Scientist: The target is a W2 domain-containing protein: MSSTPFLRALMTAVCKAAVKGDSTTSRVDTAIIQRRLPVLLKYLNSDTEKQLQALYALQALIVKLDQPPSKFARMFFDCLYDEDVISEDAFYKWEVSKDPSELEGKGVALKSVTAFFTWLREAEEESEDN

The starting minibinder is: SSELERLIHEAMDLVNSNASASEKLRRMRVIRKFFDIAIRRAEAAGEATEAGRVIYRDSKSRLRNYFEAVVANQ

Modelled complex:
């Protein structure tokens, strides 16, 4: 339904609007994301590839906003997961992706969200273990 | 719903208990399993009101925080 450039611009605009403060006291206001849920859900609706593109847009935004390891990736991931904007499949695809055009900031983002993926995996590992 | 609240309280009590780190992780995995079942049942039952959605969102966030606290103590 919607093009990749549009989906990435949408996610960037929504998440950028949620960033508050300046370069030294920046924080994420997730209430702004929550107010935009209808438009996010409309365009990302159960489409794993579109959701992956949205995560790449978020990764790129974080690179521009925060050079040190970023708490922003974790705060955004929690919100997007809790509101069902991004599926577990899309998070996993982003985690393992080696797309050479999307490598910038990937390592920093991965480090900041390790605990989030531990949470996701525990449900899967339990169902397949002893 | 009341089942989700009960499971969240069990997770909180577990985090604050004197159980070993490995026992906390084992029991937290059990709580997570029942939580996942309870969430799927609530969503399937069509409790898609705004108030219901907020409860599910908050419950997911709270359980994840307790789970992370247990994992961080490993």
């Amino acid at each position: 339904m919607s093009s990749t450039p549009f989906l990435r611009a949408l996610m960037t605009a929504v998440c950028k609007a949620a960033v508050k403060g300046d370069s030294t006291t920046s924080r994420v206001d997730t209430a702004i994301i929550q107010r935009r849920l209808p438009v996010l859900l409309k365009y990302l609706n159960s489409d794993t590839e579109k959701q992956l593109q949205a995560l790449y847009a978020l990764q790129a935004l974080i690179v521009k906003l925060d050079q040190p390891p970023s708490k922003f990736a974790r705060m955004f991931f929690d919100c997007l997961y809790d509101e069902d904007v991004i599926s577990e499949d899309a998070f996993y695809k982003w985690e393992v992706s080696k797309d050479p055009s999307e490598l910038e900031g990937k390592g920093v983002a991965l480090k900041s969200v390790t605990a989030f993926f531990t949470w996701l995996r525990e449900a899967e590992e339990e169902s397949e273990d002893n | 719903s009341s089942e989700l609240e009960r499971l969240i309280h069990e997770a909180m009590d577990l985090v604050n208990s004197n159980a070993s780190a490995s026992e906390k992780l084992r029991r937290m995995r059990v709580i997570r399993k029942f939580f996942d079942i309870a969430i799927r049942r609530a969503e399937a039952a069509g409790e898609a009101t705004e108030a219901g959605r907020v409860i599910y969102r908050d419950s997911k966030s709270r359980l994840r925080n307790y789970f992370e606290a247990v994992v961080a103590n490993q």

Colleague: Every structure and binding outcome here is computed, and none is measured.

Scientist: The first trial is I39L, at a binder helix 2 position with no steady target contact. What's the verdict?

Colleague: Unfavorable: weaker predicted binding. The variant has no reliable placement on the target. Leucine only moves a side-chain branch, and the contacts don't explain the loss.

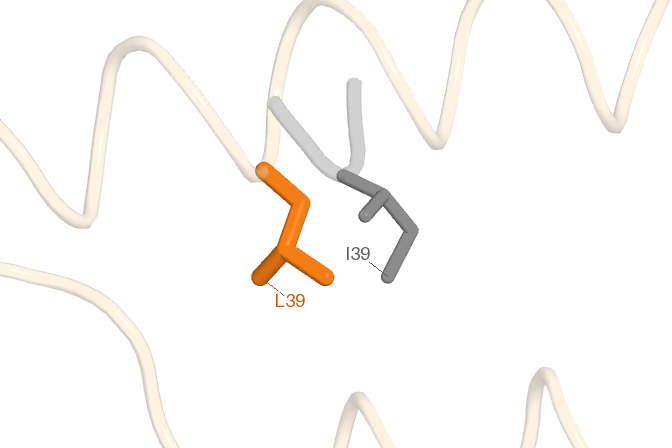
I39L laid onto the earlier pose, with the old side chain gray, the new one orange, and no target residue (blue in other close-ups) near enough to draw. Here and below, any dashes link polar atoms that lie close in one sampled model; the text counts only contacts that most of the models share.

Scientist: Binder R32 lies against target W119 and A123 and hydrogen-bonds to the W119 backbone. Binder R64, on helix 3, touches W119 and forms salt bridges with target D78 and D82. Is R32L/R64W likely to hurt?

Colleague: Yes, it is predicted to, and no dependable pose emerges. Hydrophobic side chains probably cannot make up for the lost polar bonds, though neither mutation can be blamed separately.

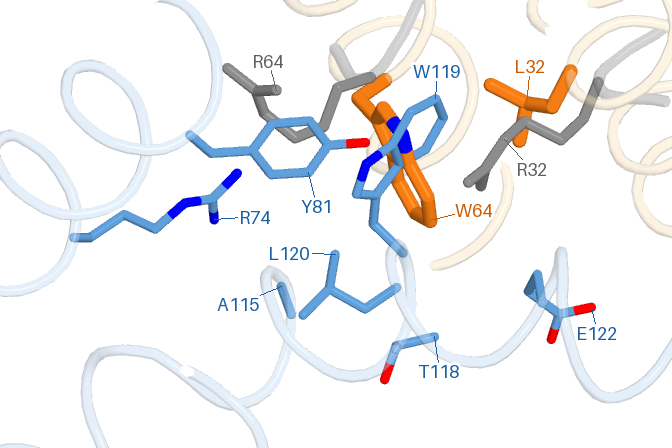
R32L/R64W laid onto the earlier pose, near target R74, Y81, W119 and E122.

Scientist: What does R64S/F67N do? It replaces that same R64, along with binder F67, which rests on target W119 and E122.

Colleague: It weakens predicted binding and leaves the pose uncertain. Two small polar residues would probably uncover the target's tryptophan and leave its aspartates without a partner.

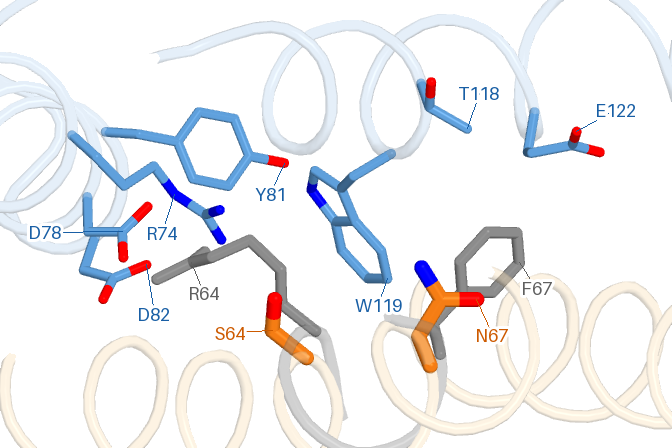
R64S/F67N laid onto the earlier pose, near target D78, D82, W119 and E122.

Scientist: On helix 2, binder R40 has no steady contact, while E43 sits near the like charge of target D84. What's the verdict on R40K/E43K?

Colleague: Favorable: much stronger predicted binding, making this the best design so far. Binder K43 forms a salt bridge with D84, K40 has no steady partner, and binder K60 gains a hydrogen bond to the backbone of target Y81. Turning repulsion into attraction is a plausible reason, although the two mutations aren't separated.

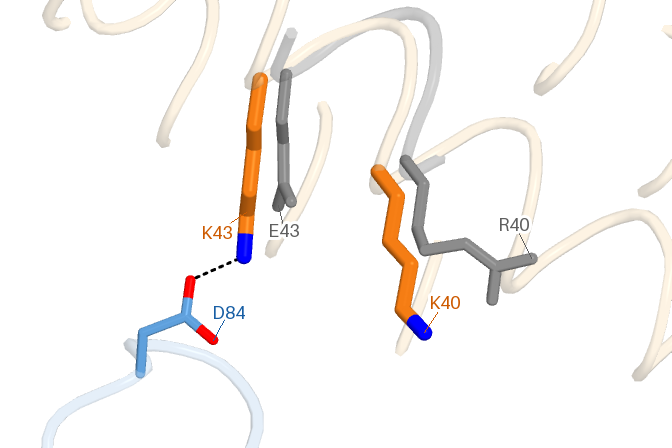
R40K/E43K with target D84.

Scientist: Is K43I/S61D likely to hurt? Binder K43 holds that new bridge, and S61 only grazes target D82.

Colleague: Yes, predicted binding is far weaker. The binder adopts a different pose, with neither new residue in steady contact. Removing a positive charge and adding a negative one beside an acidic patch may both contribute.

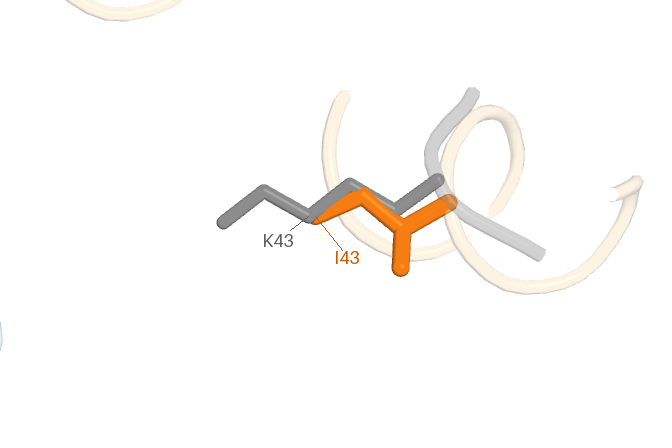
K43I with the old binder laid onto the new pose, and no target residue near enough to draw.

Scientist: Binder E68, on helix 3, forms a salt bridge with target R74. What does E68D do to binding?

Colleague: It greatly weakens predicted binding. D68 still bridges to R74, so the contacts don't account for this. Aspartate's shorter reach or poorer fit in a helix might matter.

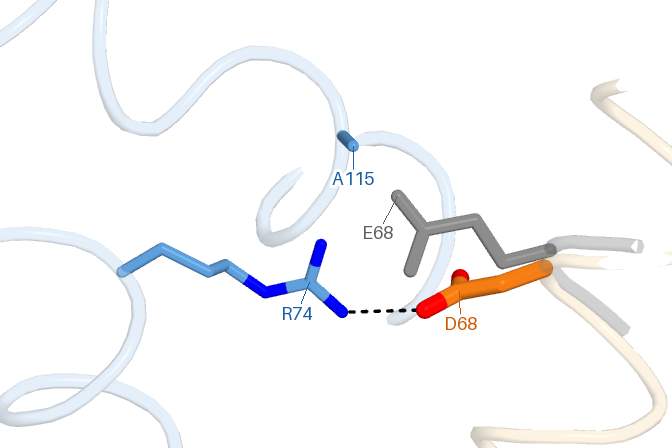
E68D with target R74 and A115.

Scientist: Binder L4, on helix 1, has no steady contact, and K33, on helix 2, leans on target E126. What's the verdict on L4V/K33R?

Colleague: Indifferent: no real predicted change, so neither is kept. V4 stays out of contact, while R33 adds a salt bridge to E126. An exposed charge pair may gain little over contact with water.

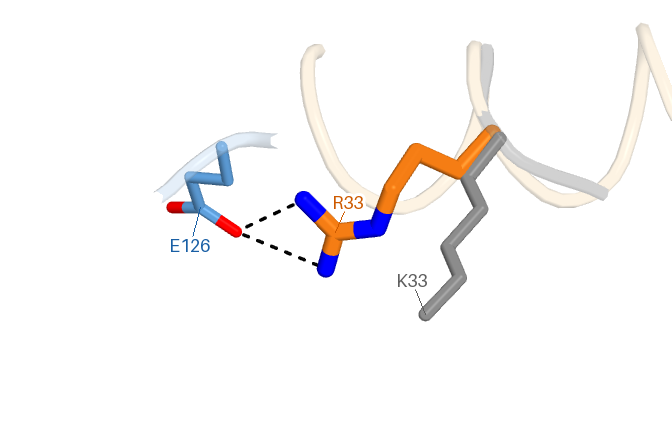
K33R with target E126.

Scientist: Binder R32 now bridges to target E88 besides touching W119 and A123. Binder R64 still pairs with target D78 and D82, close to the like charge of R74. Would R32I/R64M hurt?

Colleague: Yes, modelled binding weakens. Both new side chains touch W119, and M64 also touches R74, but their salt bridges are gone. The pose shifts: binder R57 gains contacts with target T30, C79 and D82, while binder K60 loses its hydrogen bonds to the Y81 and D82 backbone. The new packing apparently doesn't repay the lost polar anchoring.

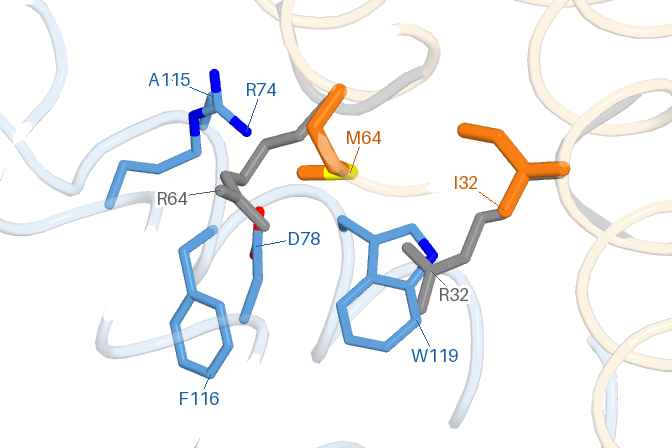
R32I/R64M with the old binder laid onto the new pose, near target R74, D78, F116 and W119.

Scientist: What does K33E/F67R do? Binder K33 touches target E126, and F67 lies across target T118, W119 and E122.

Colleague: It sharply weakens predicted binding, with no trustworthy pose. Glutamate may be repelled by the target's acidic tail, and arginine may be a poor substitute for the ring against W119.

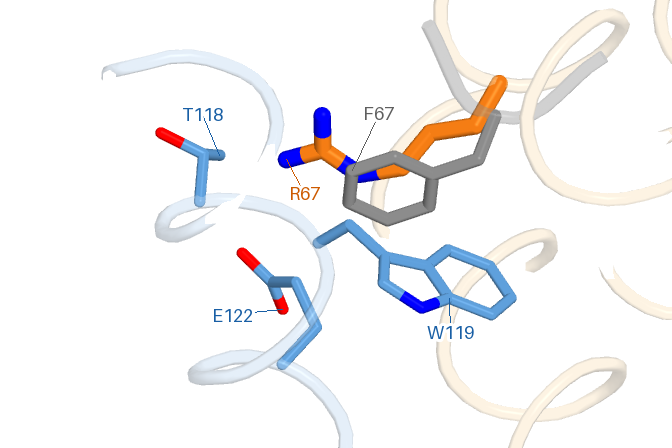
F67R laid onto the earlier pose, near target T118, W119 and E122.

Scientist: Binder Y56, on helix 3, has no steady target contact. What's the verdict on Y56R?

Colleague: Favorable: stronger predicted binding, so it joins R40K/E43K in the best design so far. R56 forms a salt bridge with target D84. A long, positive side chain seems to suit this acidic loop in a way tyrosine does not.

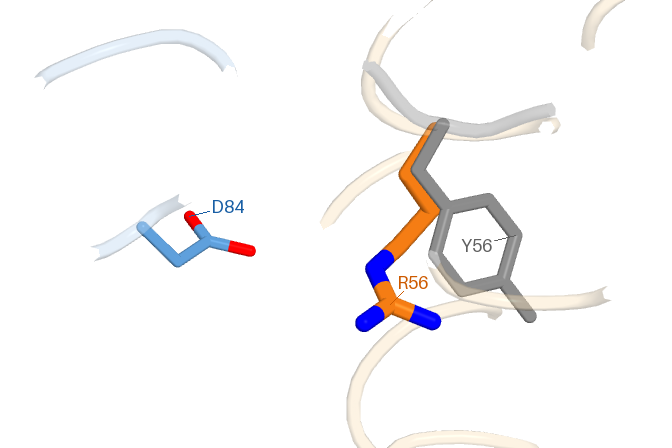
Y56R with target D84.

Scientist: Binder K33 now only brushes the target's tail, including E125 and E126, and F67 rests on target W119 and E122. Is K33R/F67M likely to hurt?

Colleague: Yes, weaker binding is expected. R33 settles against E125, and M67 keeps both of the phenylalanine's partners, so the contacts offer no clear cause. A flexible methionine may cover the tryptophan less well than a ring does, but it isn't tried alone.

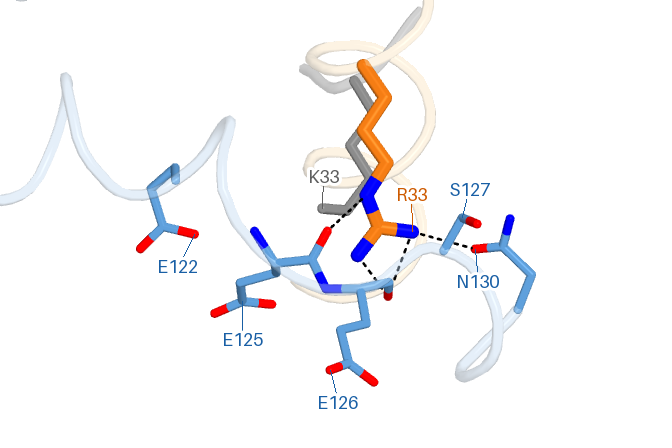
K33R with target E122, E125, E126, S127 and N130.

Scientist: Binder D36, on helix 2, skims target A123, and L63, on helix 3, sits against target W119. What does D36L/L63Q do?

Colleague: It makes predicted binding far weaker, and the binder has no convincing placement. Putting a polar glutamine against the tryptophan is a plausible cause, though D36L could contribute.

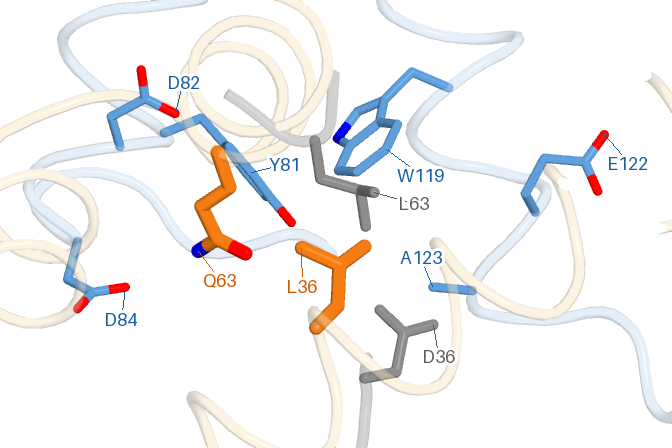
D36L/L63Q laid onto the earlier pose, near target Y81, W119 and A123.

Scientist: What's the verdict on R32I/D36M? Binder R32 touches target W119 and A123 and bonds to the W119 backbone, while D36 hardly reaches A123.

Colleague: Favorable: stronger predicted binding, and both mutations enter the best design so far. I32 gives up the hydrogen bond but fits against target W119, E122 and A123, and M36 rests on A123. Together they probably give this target helix a better nonpolar surface. The contrast with R32I/R64M suggests that losing R64 is the problem there, although the backgrounds differ.

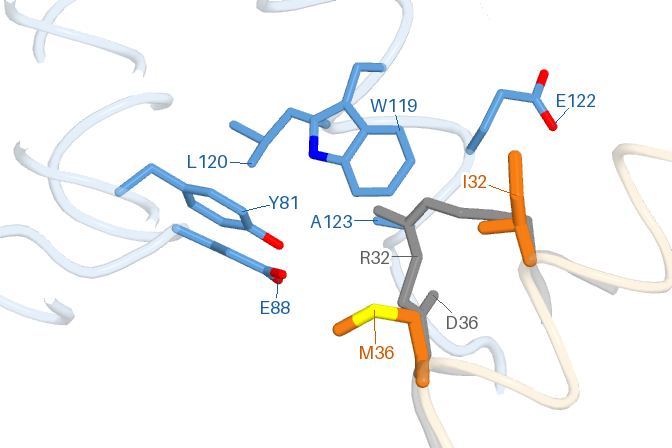
R32I/D36M with target Y81, E88, W119, L120, E122 and A123.

Scientist: Would I32K/I39L hurt? Binder I32 has the packing you just describe, and I39 still has no steady contact.

Colleague: No, predicted binding stays about the same, and the pair isn't kept. K32 touches target W119 and E122 and hydrogen-bonds to the backbone of W119 and L120, while binder M36 loses target A123. L39 makes no steady contact, so its earlier cost seems to depend on the surrounding design.

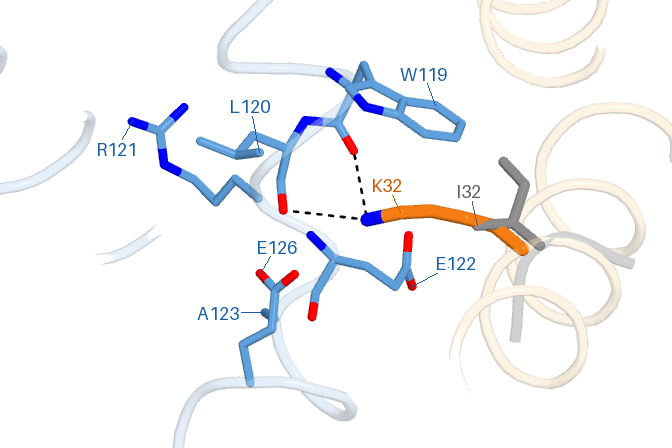
I32K with target W119 through A123 and E126.

Scientist: What does I32K do alone, replacing the same packing against target W119, E122 and A123?

Colleague: Nothing notable; predicted binding holds steady, and I32 stays. The lysine lies on W119 and bonds to the backbone of target W119, L120 and R121, while binder M36 again loses A123. The added hydrogen bonds may roughly offset the lost packing.

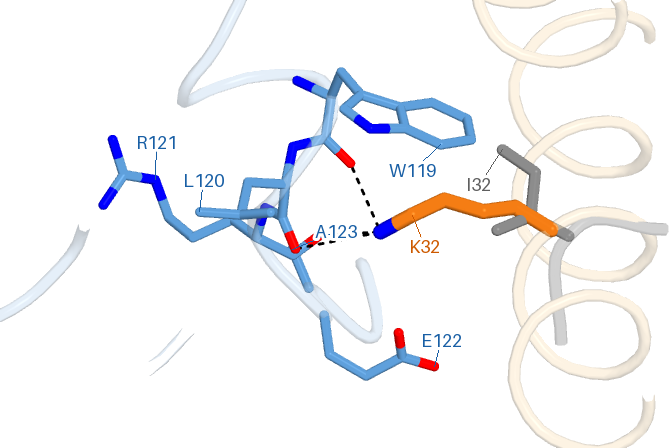
I32K with target W119 through A123.

Scientist: And the verdict on I32K/F67Y? It replaces that isoleucine again, plus binder F67, which covers target T118, W119 and E122.

Colleague: Indifferent: no real change in computed binding, so neither is carried forward. Y67 keeps W119 and E122 and adds a hydrogen bond to E122, but loses T118. K32 bonds to the backbone of target W119, L120 and E122, and binder M36 loses A123. Keeping an aromatic ring probably preserves the important packing.

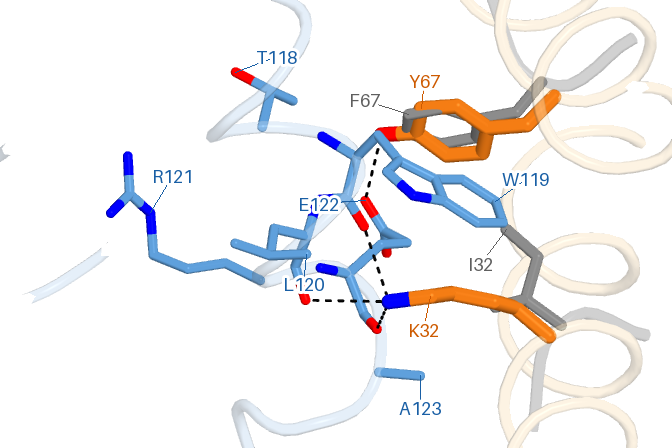
I32K/F67Y with target T118 through A123.

Scientist: Which design is best overall?

Colleague: The one carrying R32I/D36M/R40K/E43K/Y56R. It has a confidently modelled interface and is predicted to bind far better than the start. Its sequence is: SSELERLIHEAMDLVNSNASASEKLRRMRVIIKFFMIAIKRAKAAGEATEAGRVIRRDSKSRLRNYFEAVVANQ

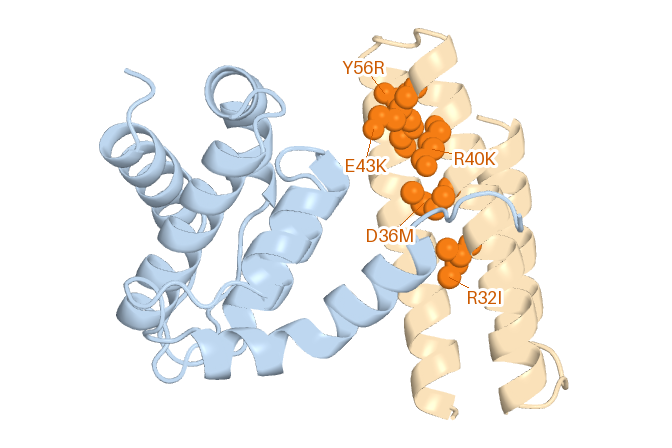
The whole final complex, with the target pale blue, the binder pale orange and side chains that differ from the start as orange spheres.

Scientist: What does this target want from a binder?

Colleague: The predictions favor nonpolar packing around target W119, flanked by matching charges. That means leucine at binder 63, an aromatic ring at 67, and isoleucine at 32 with methionine at 36 reaching target A123. Lysine at 32 does about as well.

For the target's acidic stretch, they favor long, positive side chains. Binder R64 pairs with target D78 and D82, binder R57 with E83, and binder K43 and K60 with D84. Arginine at 56 is also favored, though its bridge isn't a steady feature of the final model. Binder R29 and K40 meet target E122 and E125 in that model, while target R74 is better served by glutamate than aspartate at binder 68.

The predictions argue against acidic residues facing the acidic patches, replacing R64, and polar, nonaromatic side chains at 63 or 67. Those warnings come from paired mutations, so each position's share is uncertain.